Interviewer: What surface of the target does the binder have to cover?

Designer: A mostly helical patch, with a short stretch of loop, on the bacterial nitrogen regulatory protein P-II. It is largely polar, with several acidic side chains. Nothing here is measured: the structures and all effects on binding are computed predictions.

Interviewer: The target sequence is: MKLIIAVVQNEDADAVIDALLETDFRATRLASTGGFLRRGNTTIMIGVQDHQVDQVLDVIRHEARARAQQGEGTEVQTSAATVFVLNLEDYHRL

The binder is a nanobody, numbered sequentially along its chain, and it starts as: QVQLQESGGGLVQPGGSLRLSCAASGTIIEESIIGWYRQAPGKERELVASITPRGNPNYAESVEGRFTISRDNVKNTLYLQMNSLKPEDTAMYYCRDHYYRSWGQGTQVTVSS

Co-folded model of the target and the binder:
Amino acid sequence: MKLIIAVVQNEDADAVIDALLETDFRATRLASTGGFLRRGNTTIMIGVQDHQVDQVLDVIRHEARARAQQGEGTEVQTSAATVFVLNLEDYHRL
Amino acid sequence: QVQLQESGGGLVQPGGSLRLSCAASGTIIEESIIGWYRQAPGKERELVASITPRGNPNYAESVEGRFTISRDNVKNTLYLQMNSLKPEDTAMYYCRDHYYRSWGQGTQVTVSS
Repeated sequence: MKLIIAVVQNEDADAVIDALLETDFRATRLASTGGFLRRGNTTIMIGVQDHQVDQVLDVIRHEARARAQQGEGTEVQTSAATVFVLNLEDYHRL
Repeated sequence: QVQLQESGGGLVQPGGSLRLSCAASGTIIEESIIGWYRQAPGKERELVASITPRGNPNYAESVEGRFTISRDNVKNTLYLQMNSLKPEDTAMYYCRDHYYRSWGQGTQVTVSS
């Protein structure tokens, strides 16, 4: 099994989650606690079988959009999404 | 506006085959996440198969190995080849373009002896 962690822009998070749910993947929005400023990103967690990874990546790619951001003193272009694919050693439902 | 029209349903015996078609206009299926869903009487609509613009399919566990989703980008048409049909496959089958959240009108598939 794989765990997918996707960092998408806030504006795209609902569309990404809806698309994942419509294609029968379970997605969870991660919340953070602590003092960080609200940035323009949302983190989504998706657990999948190994053979499903490519479709999940395609769904995220289709729904996420790259947007230019202006940093201090310069213009910075951000990626549409950053996605980590992790091997799961084990998992348990209790 | 997006229009989806399913066809190819019918009555078939167990072990038989059918090929469903979904003709699309107002959307380009090659650029869409698009799929087949089904609803049996008294049940919720469920995913059967979907395909992404890059051509990666996903199948419900109940149909994997028996059904094949495909598309013809020239005809802008989505297909579902259904083999080894079982009575449990009896349902109204719909296609859906995810981006426009549009449904077709459905085509009935009935599998009975």

That is the first parent, the design each candidate is compared with until a better one replaces it. What is the net effect on binding of I33P+R101L?

Designer: A predicted net loss. Proline removes a backbone NH in CDR1, and leucine removes a positive charge in CDR3. Neither parent nor candidate settles into a reliable position on the target, so contacts cannot explain the result.

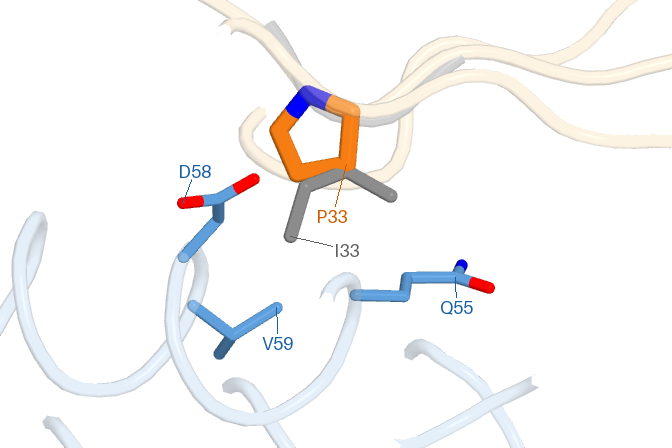
Binder mutation I33P near target Q55, D58 and V59, with the old side chain gray, the new one orange and target residues blue, as in all the close-ups. Only one of the repeated predictions is pictured each time, with dashes for its possible hydrogen bonds; the text follows the consensus of the predictions, so the two can differ.

Interviewer: Is N56E+H98M an upgrade for binding?

Designer: No, it's a predicted downgrade. CDR2 gains an acid and CDR3 trades a polar ring for a flexible, nonpolar chain. Extra negative charge might suit an acidic patch poorly, but the placement remains uncertain.

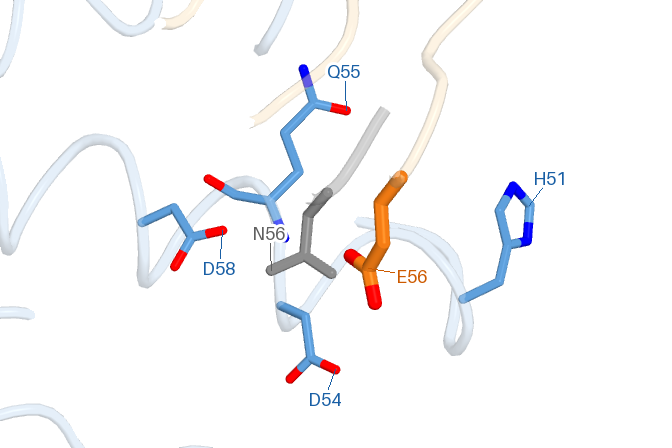
Binder mutation N56E with target H51, D54, Q55 and D58.

Interviewer: Which way does S50E+R96L shift affinity?

Designer: Downward, in the prediction. An acid enters CDR2 and an arginine leaves CDR3, making the binder more negative. Again there is no dependable interface to inspect.

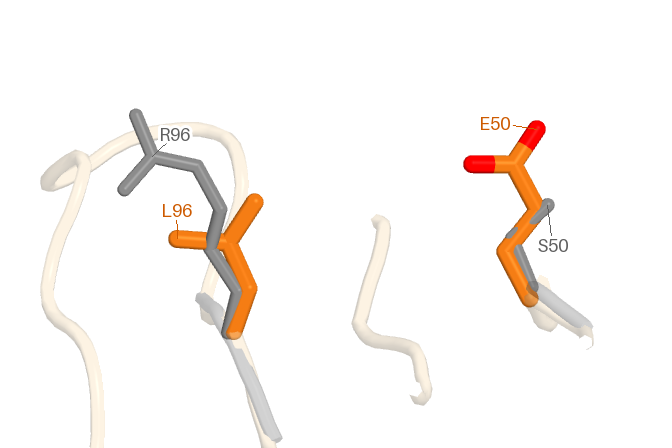
Binder mutations S50E+R96L, with no target residue close enough to draw.

Interviewer: Is the interaction likely to be reinforced by E31S+N58D?

Designer: No, it's expected to be undermined. CDR1 loses an acid and CDR2 gains one, leaving the net charge unchanged. With the binding position unresolved, I can't say which matters.

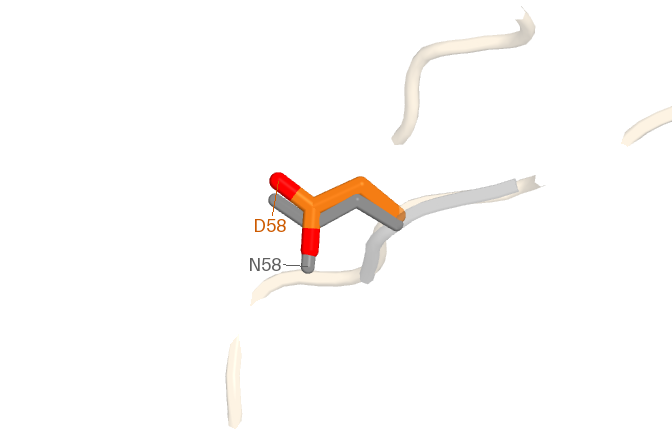
Binder mutation N58D, with no target residue close enough to draw.

Interviewer: What is the net effect of P53L+R101T?

Designer: A net loss in modelled binding. Leucine frees the CDR2 backbone from proline's ring, while threonine takes a charge from CDR3. No clear contacts emerge to explain it.

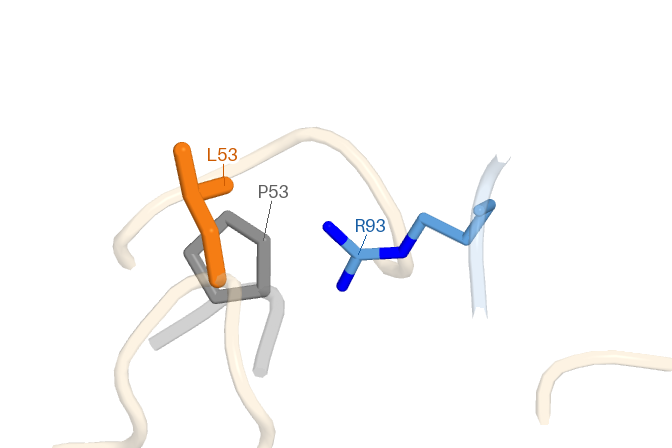
Binder mutation P53L with target R93.

Interviewer: Does N58L+R96H improve on the parent?

Designer: No, predicted binding is worse. CDR2 loses a hydrogen-bonding amide, and a CDR3 arginine becomes a shorter, mostly neutral histidine. The placement is still unsettled, and the starting design remains the parent.

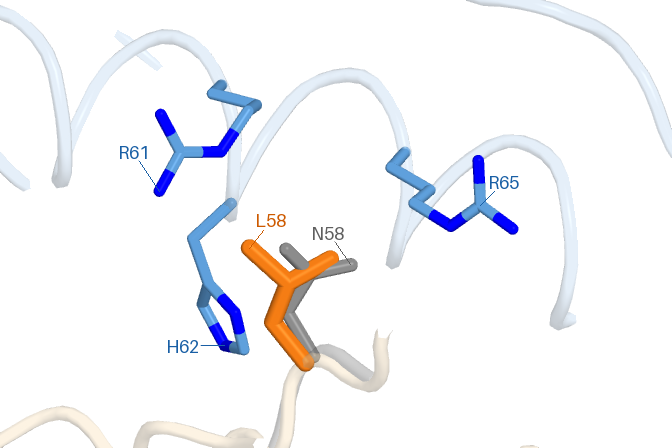
Binder mutation N58L with target R61, H62 and R65.

Interviewer: In which direction does I33L+I34M move affinity?

Designer: Upward; predicted affinity rises, and this becomes the parent. The binder now takes a defined position, with its L33 resting against target T23, while its M34 makes no lasting contact. Both mutations remove branching next to the backbone, which may help CDR1 fit, but they arrive together, so neither gets sole credit.

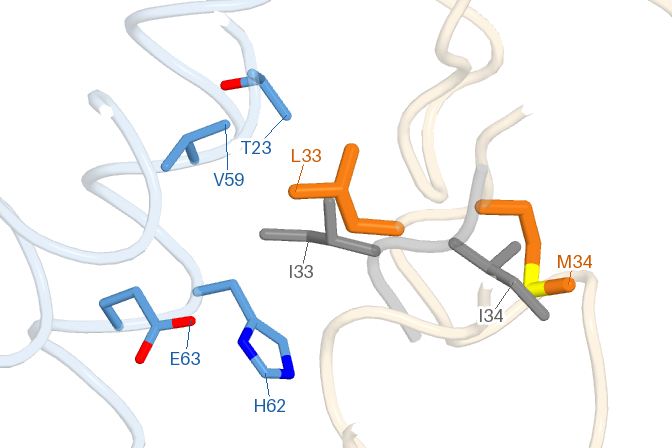
Binder mutations I33L+I34M with target T23, V59, H62 and E63.

Interviewer: Does N56Q+P57Q strengthen the interaction?

Designer: No, it's predicted to weaken it. In the parent's CDR2, N56 lies against target D54 and Q55, with a hydrogen bond to target D58 and a backbone one to Q55. Binder P57 only grazes Q55. The candidate has no reliable placement, perhaps because the longer amide overshoots its partners or the loop needs proline's stiffness.

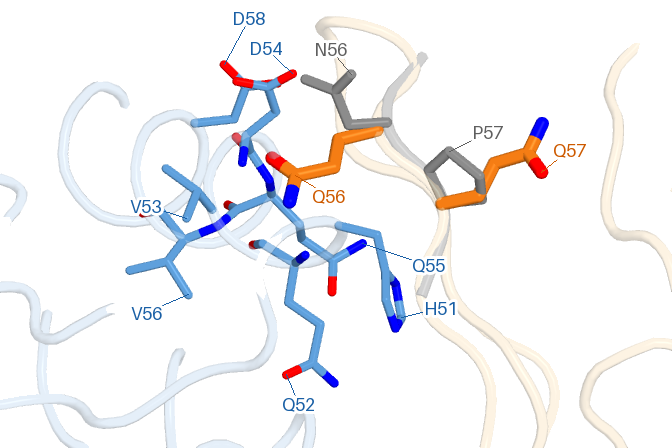
Binder mutations N56Q+P57Q with target H51, Q52, D54, Q55 and D58.

Interviewer: What does R96P+Y99T do to binding overall?

Designer: It brings a large predicted loss. In the parent's CDR3, R96 forms a salt bridge with target E22, and Y99 leans on target H62 and E63. After the change, the docking is uncertain. Proline cannot pair with an acid and may distort the base of the loop, though threonine could contribute too.

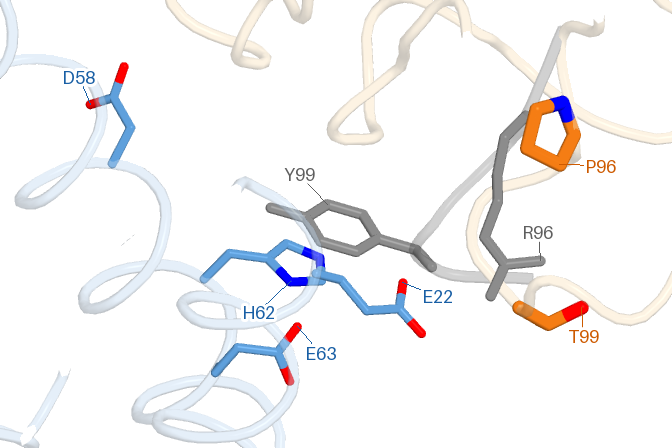
Binder mutations R96P+Y99T with target E22, D58, H62 and E63.

Interviewer: Is S50R+N58S an upgrade?

Designer: No, it's a steep downgrade in predicted binding. Binder S50 hydrogen-bonds to target Q55, while binder N58 sits against target F25 and Q55 and hydrogen-bonds to Q52. The candidate loses that defined arrangement. Arginine may be too bulky for serine's place, and serine too short to stand in for asparagine.

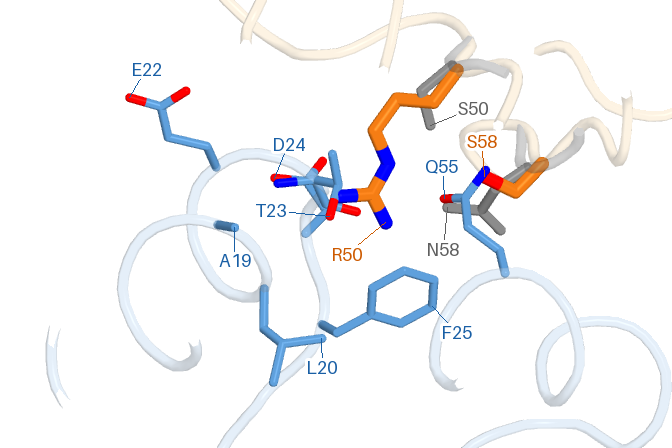
Binder mutations S50R+N58S with target E22, T23, D24, F25 and Q55.

Interviewer: Where does S50N+R96F take affinity?

Designer: Sharply downward, by prediction, with no stable placement. Phenylalanine cannot replace binder R96's salt bridge to target E22, and asparagine changes the reach of the group that bonds to target Q55. Every candidate replacing R96 has fared worse, which suggests the charge matters, although each carries a second mutation.

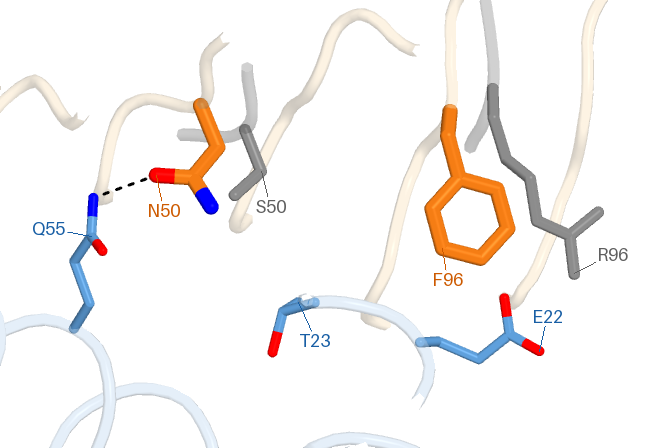
Binder mutations S50N+R96F with target E22, T23 and Q55.

Interviewer: Is I51G+R54Y likely to reinforce the interaction?

Designer: No, the prediction has it undermined. Binder I51 only brushes target Q55, but binder R54 packs against target D58 and forms a salt bridge with it, despite the like charge of target R61 nearby. Tyrosine gives up that pairing, and glycine may loosen CDR2. The binder's position becomes unclear.

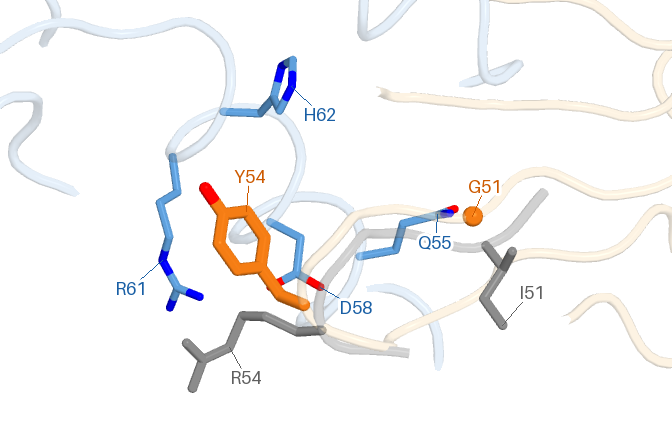
Binder mutations I51G+R54Y with target Q55, D58, R61 and H62.

Interviewer: What is the net effect of E31K+T52S?

Designer: A net loss in computed binding. Binder E31, in CDR1, has just a glancing contact with target H62. Binder T52 nestles against target Q55 and D58 and hydrogen-bonds to D58. Serine keeps the hydroxyl but drops a methyl, and lysine reverses a charge. The candidate has no trustworthy interface to show which is responsible.

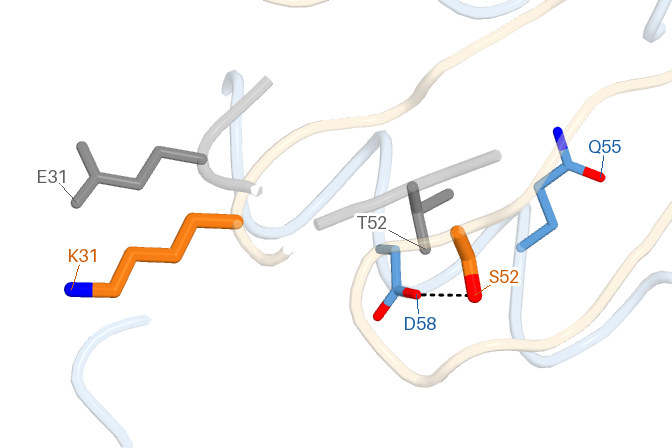
Binder mutations E31K+T52S with target Q55 and D58.

Interviewer: Is N56D+N58V a step up?

Designer: No, it's a big step down in predicted binding, and the docking is no longer defined. Aspartate at binder position 56 would put a negative charge beside target D54 and D58, where asparagine can donate a hydrogen bond. Valine at binder position 58 cannot keep the hydrogen bond to target Q52. Both are plausible costs.

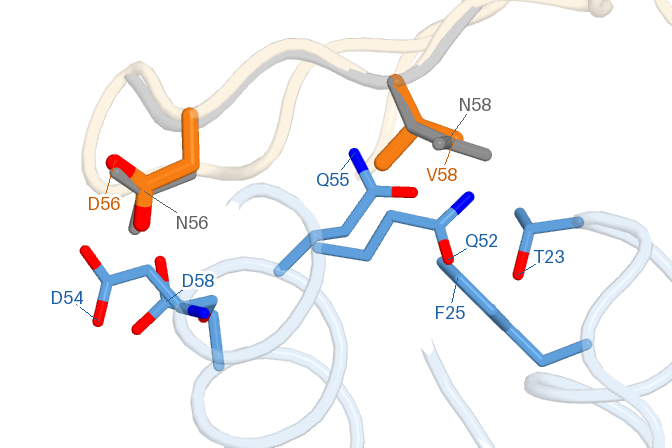
Binder mutations N56D+N58V with target F25, Q52, D54, Q55 and D58.

Interviewer: Which way does P57G+Y99F push affinity?

Designer: Downward, in the model, leaving no settled position. Glycine makes CDR2 more flexible where proline lightly meets target Q55. Phenylalanine keeps the ring that lies on target H62 and E63 but lacks the hydroxyl. The loosened loop could be the cause, though the contacts don't establish that.

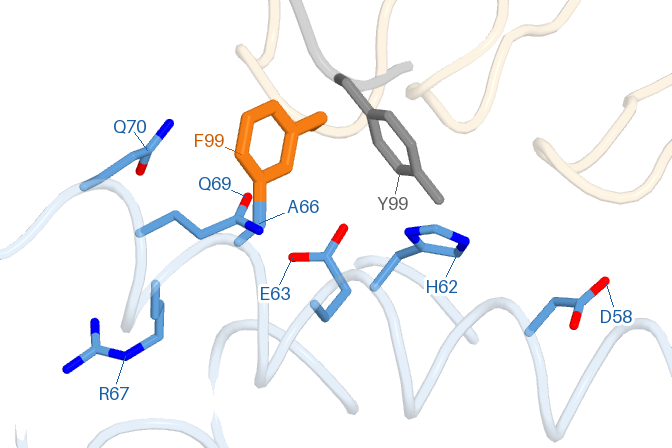
Binder mutation Y99F with target D58, H62, E63 and A66.

Interviewer: Is the interaction reinforced by P53I+Y99A?

Designer: Yes, strongly in the prediction, and this is the new parent. Binder P53 has no steady contact, whereas I53 packs against target D58 and makes a backbone hydrogen bond with it. Binder A99 keeps tyrosine's contact with target H62 but gives up E63.

The whole binder shifts. Its L33 leaves target T23 to lie against D58 and form a backbone hydrogen bond with H62, and its framework Y37 meets target E22. The hydrogen bonds from binder S50 to target Q55 and from binder T52 to target D58 are lost. Replacing proline frees a backbone NH, and alanine may allow a closer approach. Still, P53L also frees that NH and fares worse alongside R101T, so the credit stays with the pair.

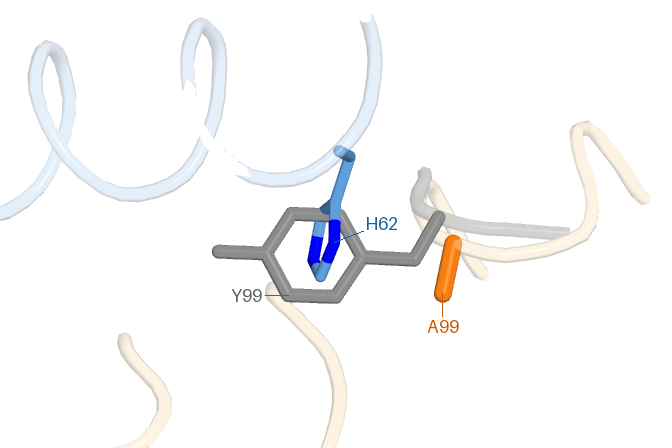
Binder mutation Y99A with target H62.

Interviewer: What is the net result of S32E+I53L?

Designer: A large loss in predicted binding. Binder S32, in CDR1, just skims target H62, and binder I53 holds target D58 through packing and its backbone. The candidate has no reliable placement. Leucine could in principle make the same backbone bond, so its shape or the new acid near an acidic surface may be the trouble.

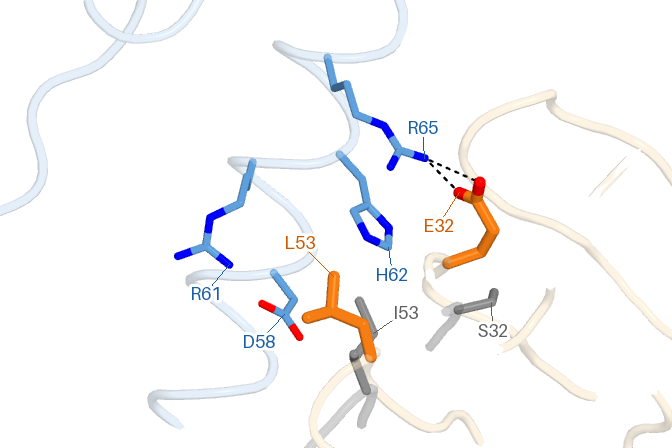
Binder mutations S32E+I53L with target D58, R61, H62 and R65.

Interviewer: Is T52S+I53R an upgrade?

Designer: Yes, it's a predicted upgrade, and it is carried forward. Binder R53 retains isoleucine's packing and backbone bond with target D58 and adds a salt bridge to it. It also lies against target R61, where the like charge seems tolerated. Binder S52 keeps threonine's hydrogen bond and packing with target D54 but loses touch with Q55 and D58, while binder L33 gains contact with Q55.

The salt bridge is a tempting explanation, but neither mutation is isolated. T52S also appears in a losing candidate, with a different partner and parent, so serine is no guaranteed gain.

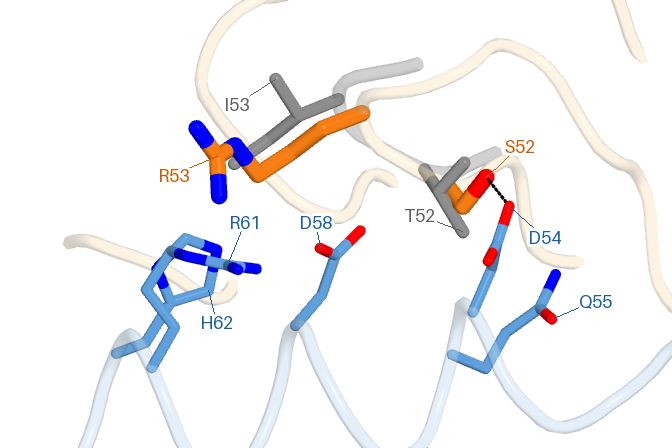
Binder mutations T52S+I53R with target D54, Q55, D58, R61 and H62.

Interviewer: In which direction does N58A+R101T shift affinity?

Designer: Far downward, as predicted, and the defined interface disappears. In the parent, N58 hydrogen-bonds to target H51 and Q52 and packs against both and Q55, while R101 forms a salt bridge with target E63. Alanine cannot make those side-chain hydrogen bonds and threonine has no charge, so the binder probably loses a hold through both CDR2 and CDR3.

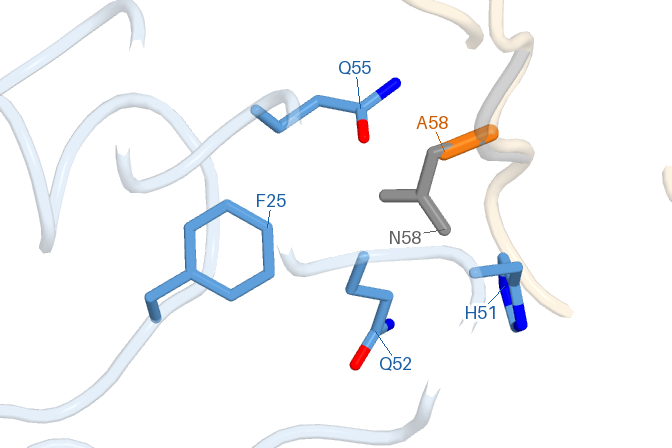
Binder mutation N58A with target F25, H51, Q52 and Q55.

Interviewer: Which design comes out best overall?

Designer: The one carrying I33L+I34M+T52S+P53R+Y99A. Its predicted binding is far better than the starting design's, and its interface is modelled with confidence.

Its sequence is: QVQLQESGGGLVQPGGSLRLSCAASGTIIEESLMGWYRQAPGKERELVASISRRGNPNYAESVEGRFTISRDNVKNTLYLQMNSLKPEDTAMYYCRDHAYRSWGQGTQVTVSS

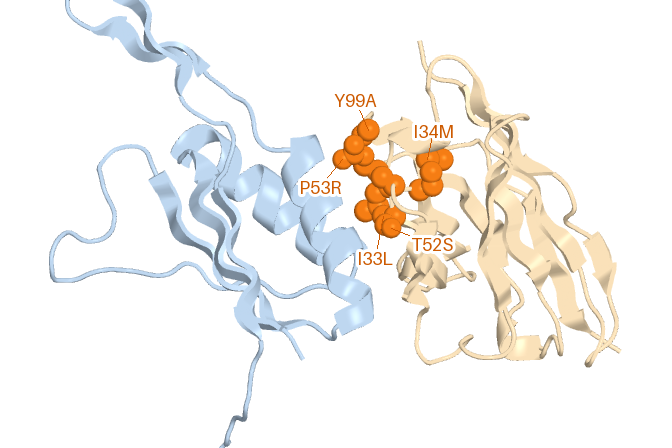
The whole final complex, with the target pale blue, the binder pale orange and side chains that differ from the start as orange spheres.

Interviewer: So what does this target want from a binder?

Designer: The predictions favor positive side chains opposite its acids: binder R53 at target D58, R96 at E22 and R101 at E63. They also favor compact hydrogen-bonding residues in CDR2. Binder S52 and N56 engage target D54, N56 also makes a backbone bond with Q55, and binder N58 engages target H51 and Q52.

Packing completes the fit. Binder L33 lies on target Q55 and D58, a small A99 meets H62, and binder R54 rests on D54. Binder H98 and framework Y37 flank target E22, with Y37 hydrogen-bonding to its backbone, and framework L47 covers target T23 and D24.

The predictions disfavor adding acids to CDR1 or CDR2, putting glycine into CDR2, enlarging binder S50, and replacing binder N56, N58, R96 or R101. Because every candidate pairs two mutations, these are patterns across candidates, and the effect of any single residue remains an inference.